Biochemist: The target is an HTH araC/xylS-type domain-containing protein: MRRVLAYIEEHLADDIAVADLANVACLSIFHFTRAFAATMGVPPHRYVSQRRLENAKAMIAAGRASLSEIALDCQFSSQSSFTRAFRRAVGMTPAEYRETLR

The starting nanobody, numbered sequentially, is: QVQLVESGGGLVQPGGSLRLSCAASGSVSSISLMGWYRQAPGEQRESVASMTSSGRTDYADSVKGRFTISRDNAKNTVALQMNSLKPEDTAVYYCHAILQFGGLFDEYWGQGTQVTVSS

Backbone model:
């Protein structure tokens, strides 16, 4: 599982397929998903989403990247689609979140 | 919003066949994984079959050689061909999907369809 977590961290800004994670673990998709959830408490796809949101929040807090750059880092093709997904997951837009840090 | 709609369940004799179908509708972006789980009374829900967007399949050991999963990504539909059915296959079968919206994933479940194999 340690190798899988390192892979996720190295590829947060890249595409991540569940099959790739299972291959890193040398397990079938079913065995990997079950083992990951047992160890981490959440399924692999949810873990990746959580890590990407945490990274997006950190990038917003640092203030050096534009919202469109952060959207690309989170694998969104547009700032508008990123804004919708961020609001849905966090409860406010990225711009609103940035204001809370002022 | 995304809905998974299942069909094809029913009652069948041992040794018979059924074909389950599941269609994803609504604001479907892209499918990362689609497949089937099942749950018998008093048991935990268990994996049956899955297929990735690239066509990689996975099957539970108990169904290998008897069940075949297929998917049409253009139609957002997954099907499960179940042959040589046994009483032990009796369960509620659930369609399962992991969809991708940009870099974020969401998980969806169908309402379930009953499959009963009895003599």
């Amino acid at each position: 599982m340690r190798r899988v977590l390192a892979y996720i961290e190295e590829h947060l800004a890249d595409d991540i397929a569940v099959a790739d994670l299972a291959n890193v673990a040398c397990l079938s998709i079913f065995h990997f998903t079950r083992a990951f959830a047992a160890t981490m408490g959440v399924p692999p796809h949810r873990y990746v989403s959580q890590r990407r949101l945490e990274n997006a929040k950190a990038m917003i807090a640092a203030g050096r990247a534009s919202l469109s750059e952060i959207a690309l880092d989170c694998q969104f093709s547009s700032q508008s689609s990123f804004t919708r997904a961020f609001r849905r997951a966090v409860g406010m837009t990225p711009a609103e979140y940035r204001e809370t840090l002022r | 919003q995304v809905q998974l709609v299942e069909s094809g369940g029913g009652l069948v004799q041992p040794g018979g066949s059924l074909r389950l179908s599941c269609a994803a509708s609504g604001s479907v972006s892209s499918i990362s994984l689609m497949g089937w789980y099942r749950q018998a009374p008093g048991e935990q829900r268990e994996s049956v079959a899955s297929m990735t967007s690239s066509g990689r399949t996975d099957y539970a050991d108990s169904v290998k050689g008897r069940f075949t999963i297929s998917r049409d990504n253009a139609k957002n539909t997954v099907a499960l061909q179940m042959n040589s059915l046994k009483p032990e296959d009796t369960a509620v079968y659930y369609c399962h999907a992991i969809l991708q919206f940009g870099g974020l994933f969401d998980e969806y479940w169908g309402q379930g369809t009953q499959v009963t194999v009895s003599s």

Structural biologist: All structures and outcomes here are computed predictions, plausible but unverified by measurement.

Biochemist: The first round makes F101->E and G103->T in the binder's CDR3. F101 grazes target F76, while G103's backbone hydrogen-bonds to target R52 and C74. What is the predicted effect on binding?

Structural biologist: Decline. It is large, with no reliable pose to explain it, so the start remains the running best.

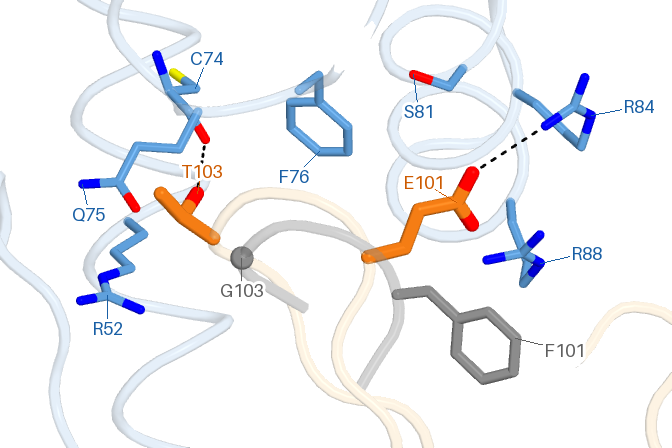
G103->T and F101->E near target R52, C74 and F76, with old side chains gray, new ones orange and target residues blue. These views use one predicted model apiece and draw its polar contacts as dashes; the description keeps to bonds found in a majority of the models.

Biochemist: S32->Y in CDR1 and Y59->M in CDR2 replace residues that brush target V18 and F30, respectively. Would they hurt the binder's grip?

Structural biologist: Yes, predicted binding weakens sharply. The binder's placement becomes uncertain, and those faint contacts don't explain why.

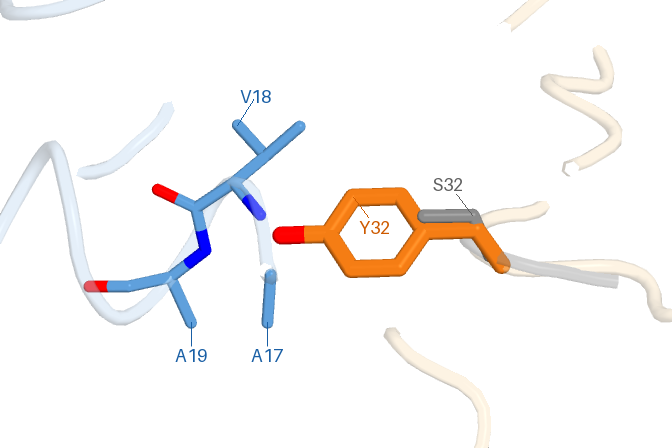
S32->Y, overlaid on the earlier pose, near target V18.

Biochemist: D58 in CDR2 hydrogen-bonds to the target's I29 and F30 backbone and rests against F30. F105 in CDR3 lies against target H45 and V48, its backbone bonding to S49. Would D58->W with F105->L bind more strongly or weakly?

Structural biologist: Much more weakly, as modelled, with no dependable pose. Losing either aspartate's hydrogen bonds or the aromatic packing could be responsible.

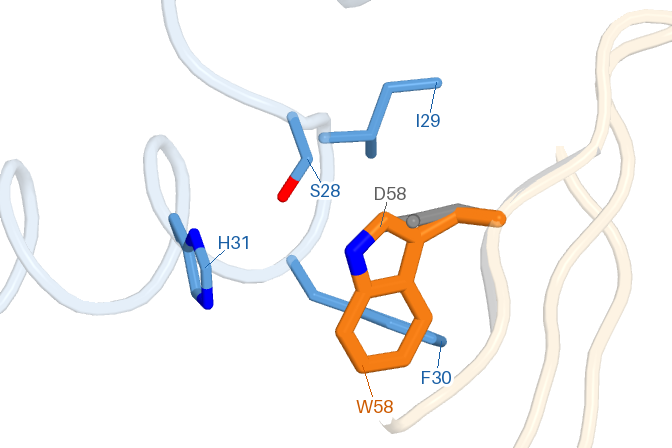
D58->W, overlaid on the earlier pose, near target I29 and F30.

Biochemist: I98 in CDR3, like F105, leans on target H45. Should I prioritize I98->L with F105->Y?

Structural biologist: No, predicted binding falls steeply and no convincing pose emerges. These are conservative mutations, so the fit here may be tight.

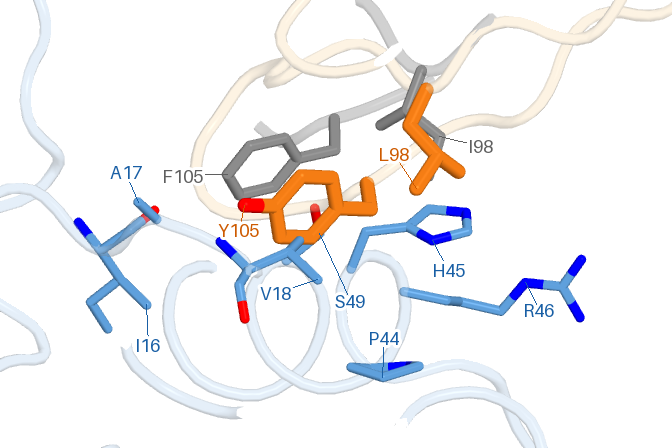
F105->Y and I98->L, overlaid on the earlier pose, near target H45 and S49.

Biochemist: T52 in CDR2 skims target I29. Does T52->I, with I98->N at the target H45 contact, compromise binding?

Structural biologist: Yes, severely in the prediction, leaving the pose unresolved. Polar asparagine may replace isoleucine's packing poorly, though neither mutation is isolated.

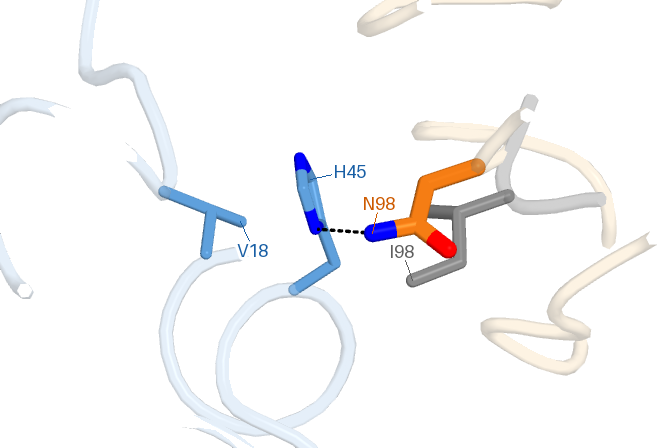
I98->N near target V18 and H45.

Biochemist: Could you tell me whether G103->A with F105->Y is likely to hurt? The old residues meet target R52 and C74, and H45, V48 and S49, respectively.

Structural biologist: Yes, it is predicted to hurt badly. Without a trustworthy pose, I can't separate the added methyl from the added hydroxyl.

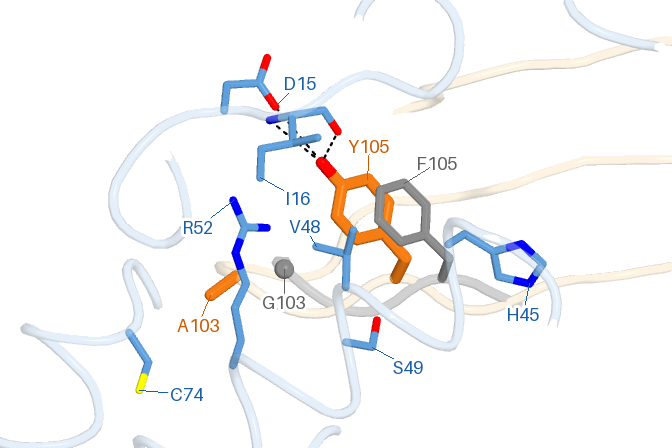
F105->Y and G103->A near target H45, R52 and C74.

Biochemist: S50 in CDR2 sits against target F30, and Y108 in CDR3 just reaches target R88. A verdict on S50->G with Y108->E?

Structural biologist: Improvement. That prediction makes this the running best. G50 only grazes target F30, and E108 has no lasting contact. Glycine may give the F30 ring room, but the contacts don't establish a cause.

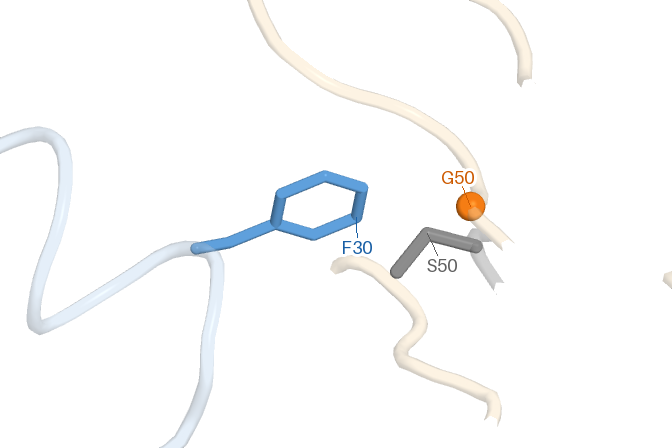
S50->G beside target F30.

Biochemist: On that design, F101 brushes target F76 and R88, and its neighbour G102 brushes target C74, Q75 and F76. Would F101->Y with G102->F hurt the grip?

Structural biologist: Yes, modelled binding weakens greatly, with no settled pose. Perhaps the loop needs glycine's small size or flexibility at 102.

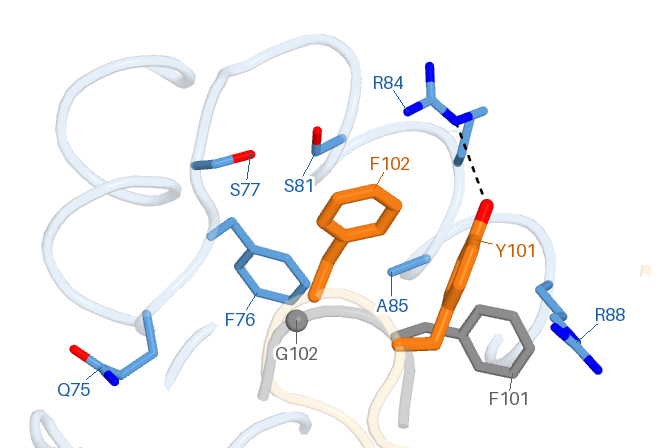
G102->F and F101->Y near target Q75, F76 and R88.

Biochemist: What about G103->Y, where the backbone holds target R52 and C74, with F105->Y, against target H45 and V48? Stronger or weaker?

Structural biologist: Far weaker, by prediction. Yet the old contacts persist, Y103 adds packing on target R52, C74 and Q75, and Y103 and Y105 hydrogen-bond to the target backbone at R52 and I16, respectively. The contacts don't explain the loss, though every pairing with F105->Y has fared badly.

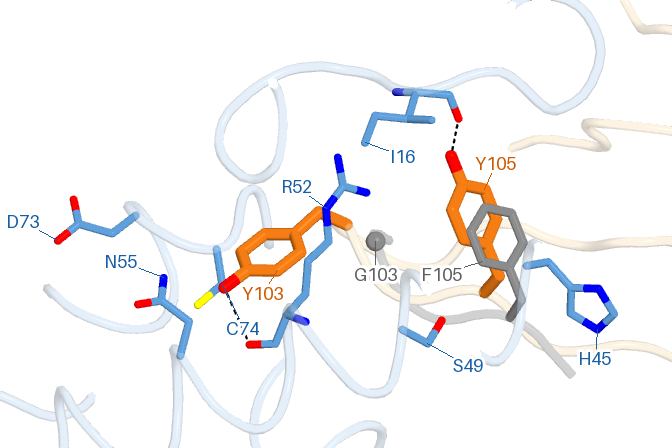
G103->Y and F105->Y near target I16, H45 and R52.

Biochemist: Should I prioritize F101->R with G103->R, changing the light touch on target F76 and R88 and the glycine bonded to target R52 and C74?

Structural biologist: No, expected binding drops heavily. The pose is uncertain, but the target's nearby arginines might repel the added positive charges.

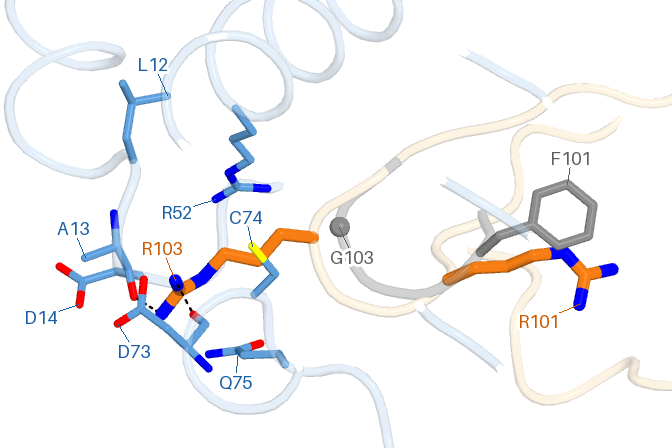
G103->R and F101->R near target R52, C74 and Q75.

Biochemist: G103->N changes that same glycine, and E108->Y restores tyrosine where glutamate has no stable partner. Does this compromise binding relative to the running best?

Structural biologist: No, it's a predicted improvement, and both carry forward. N103 keeps the backbone bonds and nestles against target R52, C74 and Q75. Y108 packs against and hydrogen-bonds to target R88. Binder E107 gains contact with target H45, while binder L104 loses target L53 and A85. Either mutation's added contacts could account for the gain.

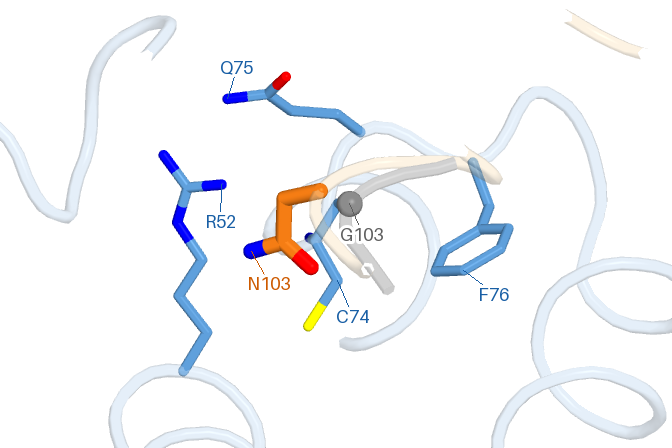
G103->N near target R52, C74 and Q75.

Biochemist: Is F101->R with N103->G likely to hurt? F101 now grazes target F76, and N103 has that new packing.

Structural biologist: Yes, predicted binding is weaker. G103 keeps only the backbone bonds, and Y108 stops packing against target R88, although L104 regains target L53 and A85. R101 sits near target R88, suggesting charge repulsion.

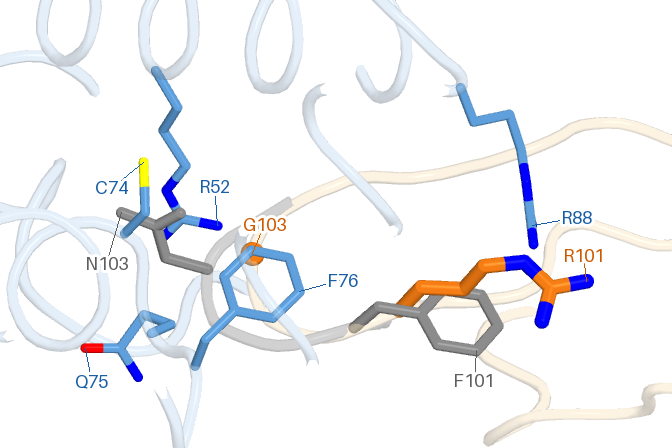
N103->G and F101->R near target R52, C74 and R88.

Biochemist: At those same contacts, target F76 and the R52 patch, what is your word for F101->R with N103->R?

Structural biologist: Decline. The computed loss is large, with no credible pose, again consistent with too much positive charge.

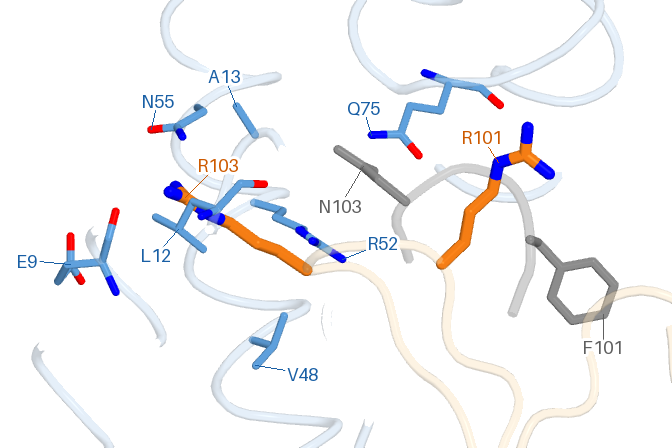
N103->R and F101->R, overlaid on the earlier pose, near target R52 and Q75.

Biochemist: L33 in CDR1 hardly reaches target I29, and I98 rests on target H45. Would L33->F with I98->L loosen the grip?

Structural biologist: No, binding is expected to hold about steady, so the running best stays. F33 packs against target I29 and F30, L98 keeps target H45, and binder R56 gains packing on target A19. Leucine seems tolerable at 98, casting more suspicion on its earlier partner, F105->Y.

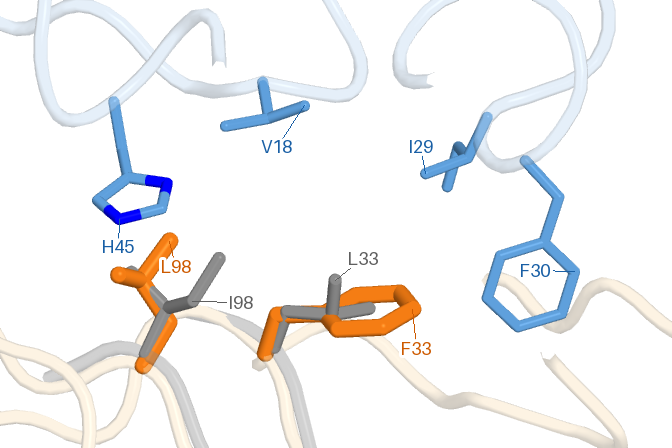
L33->F and I98->L near target I29, F30 and H45.

Biochemist: R56 in CDR2 hydrogen-bonds to target N23 and the A19 backbone, and lies against I29. With R56->I, plus N103->G at the target's R52 patch, is the binder stronger or weaker?

Structural biologist: Neither; predicted binding is comparable, and the pair isn't kept. I56 only skims target A19 and I29, and G103 retains just its backbone bonds. Again L104 regains target L53 and A85 while Y108 loses packing on target R88. Both old side chains may be dispensable, unless the mutations offset each other.

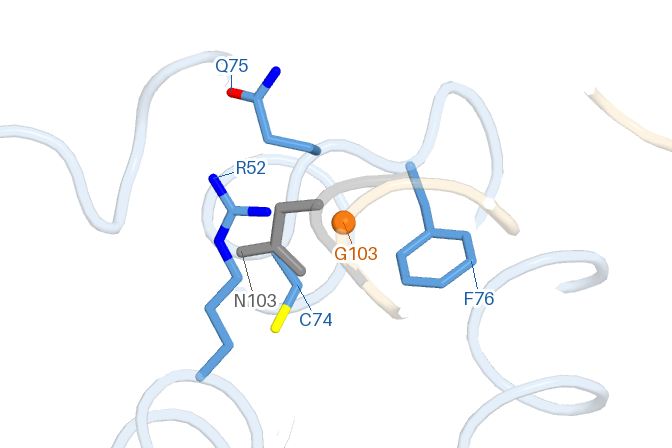
N103->G near target R52, C74 and Q75.

Biochemist: D58 hydrogen-bonds to target S28 and the I29 and F30 backbone, while Y59 brushes target F30. Should I prioritize D58->N with Y59->M?

Structural biologist: No, computed binding plunges and the pose is unclear. A carboxylate probably suits the exposed backbone amides at that helix's start, but Y59->M also featured in an earlier large loss.

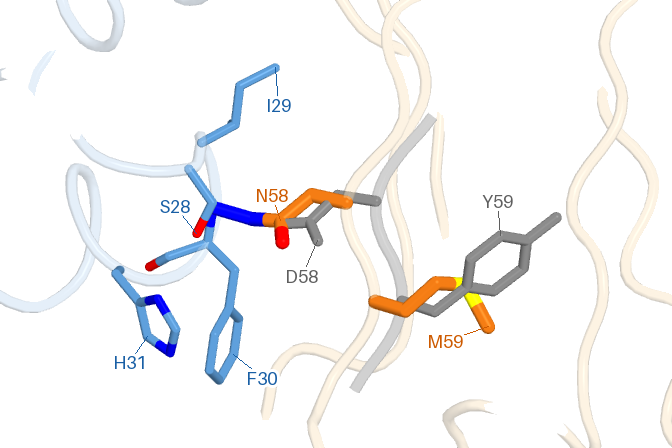
D58->N and Y59->M near target S28, I29 and F30.

Biochemist: Does F101->Y, at the faint target F76 contact, compromise binding when paired with N103->I, against target R52, C74 and Q75?

Structural biologist: Yes, greatly, in the model. I103 keeps asparagine's contacts, Y101 grazes target F76 and R88, and L104 regains target L53, none of which explains it. Branching next to the backbone, as in threonine earlier, might strain the loop at 103.

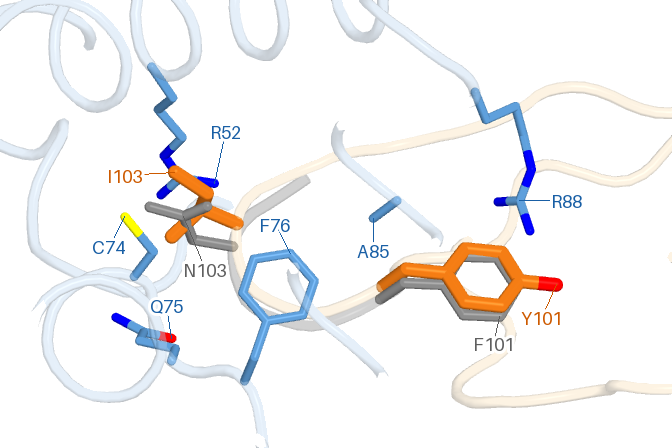
N103->I and F101->Y near target R52, F76 and R88.

Biochemist: L104 sits against target S49 and F76, which F101 also brushes. Could you say whether F101->W with L104->F is likely to hurt?

Structural biologist: Yes, a large loss is predicted. W101 presses on target F76 and F104 on target R52, L53, F76 and F82, while Y108 loses packing on target R88. The bigger rings may crowd the loop.

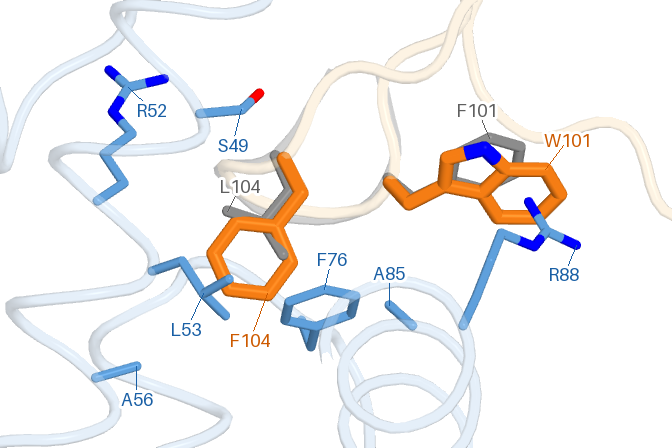
L104->F and F101->W near target L53, F76 and R88.

Biochemist: Which design is best overall?

Structural biologist: The one carrying S50->G and G103->N, with Y108 restored, which is predicted to bind far better than the start: QVQLVESGGGLVQPGGSLRLSCAASGSVSSISLMGWYRQAPGEQRESVAGMTSSGRTDYADSVKGRFTISRDNAKNTVALQMNSLKPEDTAVYYCHAILQFGNLFDEYWGQGTQVTVSS

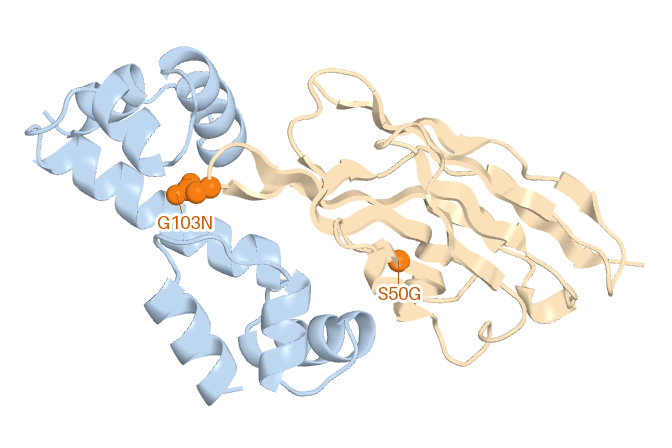
The final complex, with the target pale blue, the binder pale orange and side chains differing from the start as orange spheres.

Biochemist: What does this target want from a binder?

Structural biologist: Around target F30, the predictions favor binder D58 bonding to the helix's start, framework S47 against the ring, and possibly a tiny residue at 50. Binder R56 bonds to target A19 and N23 but appears replaceable.

In CDR3, they favor isoleucine or leucine at 98 and phenylalanine at 105 against target H45, leucine at 104 against target S49 and F76, and asparagine or glycine at 103 for backbone bonds to target R52 and C74. Binder D106 and E107 form salt bridges with target R88 and R46, respectively, and binder Y108 also holds R88.

They disfavor arginine at 101 or 103, branched or large residues at 103, bulkier rings at 101, 102, 104 or 105, and replacing D58 or Y59. Because the mutations come in pairs, each of these preferences is an inference.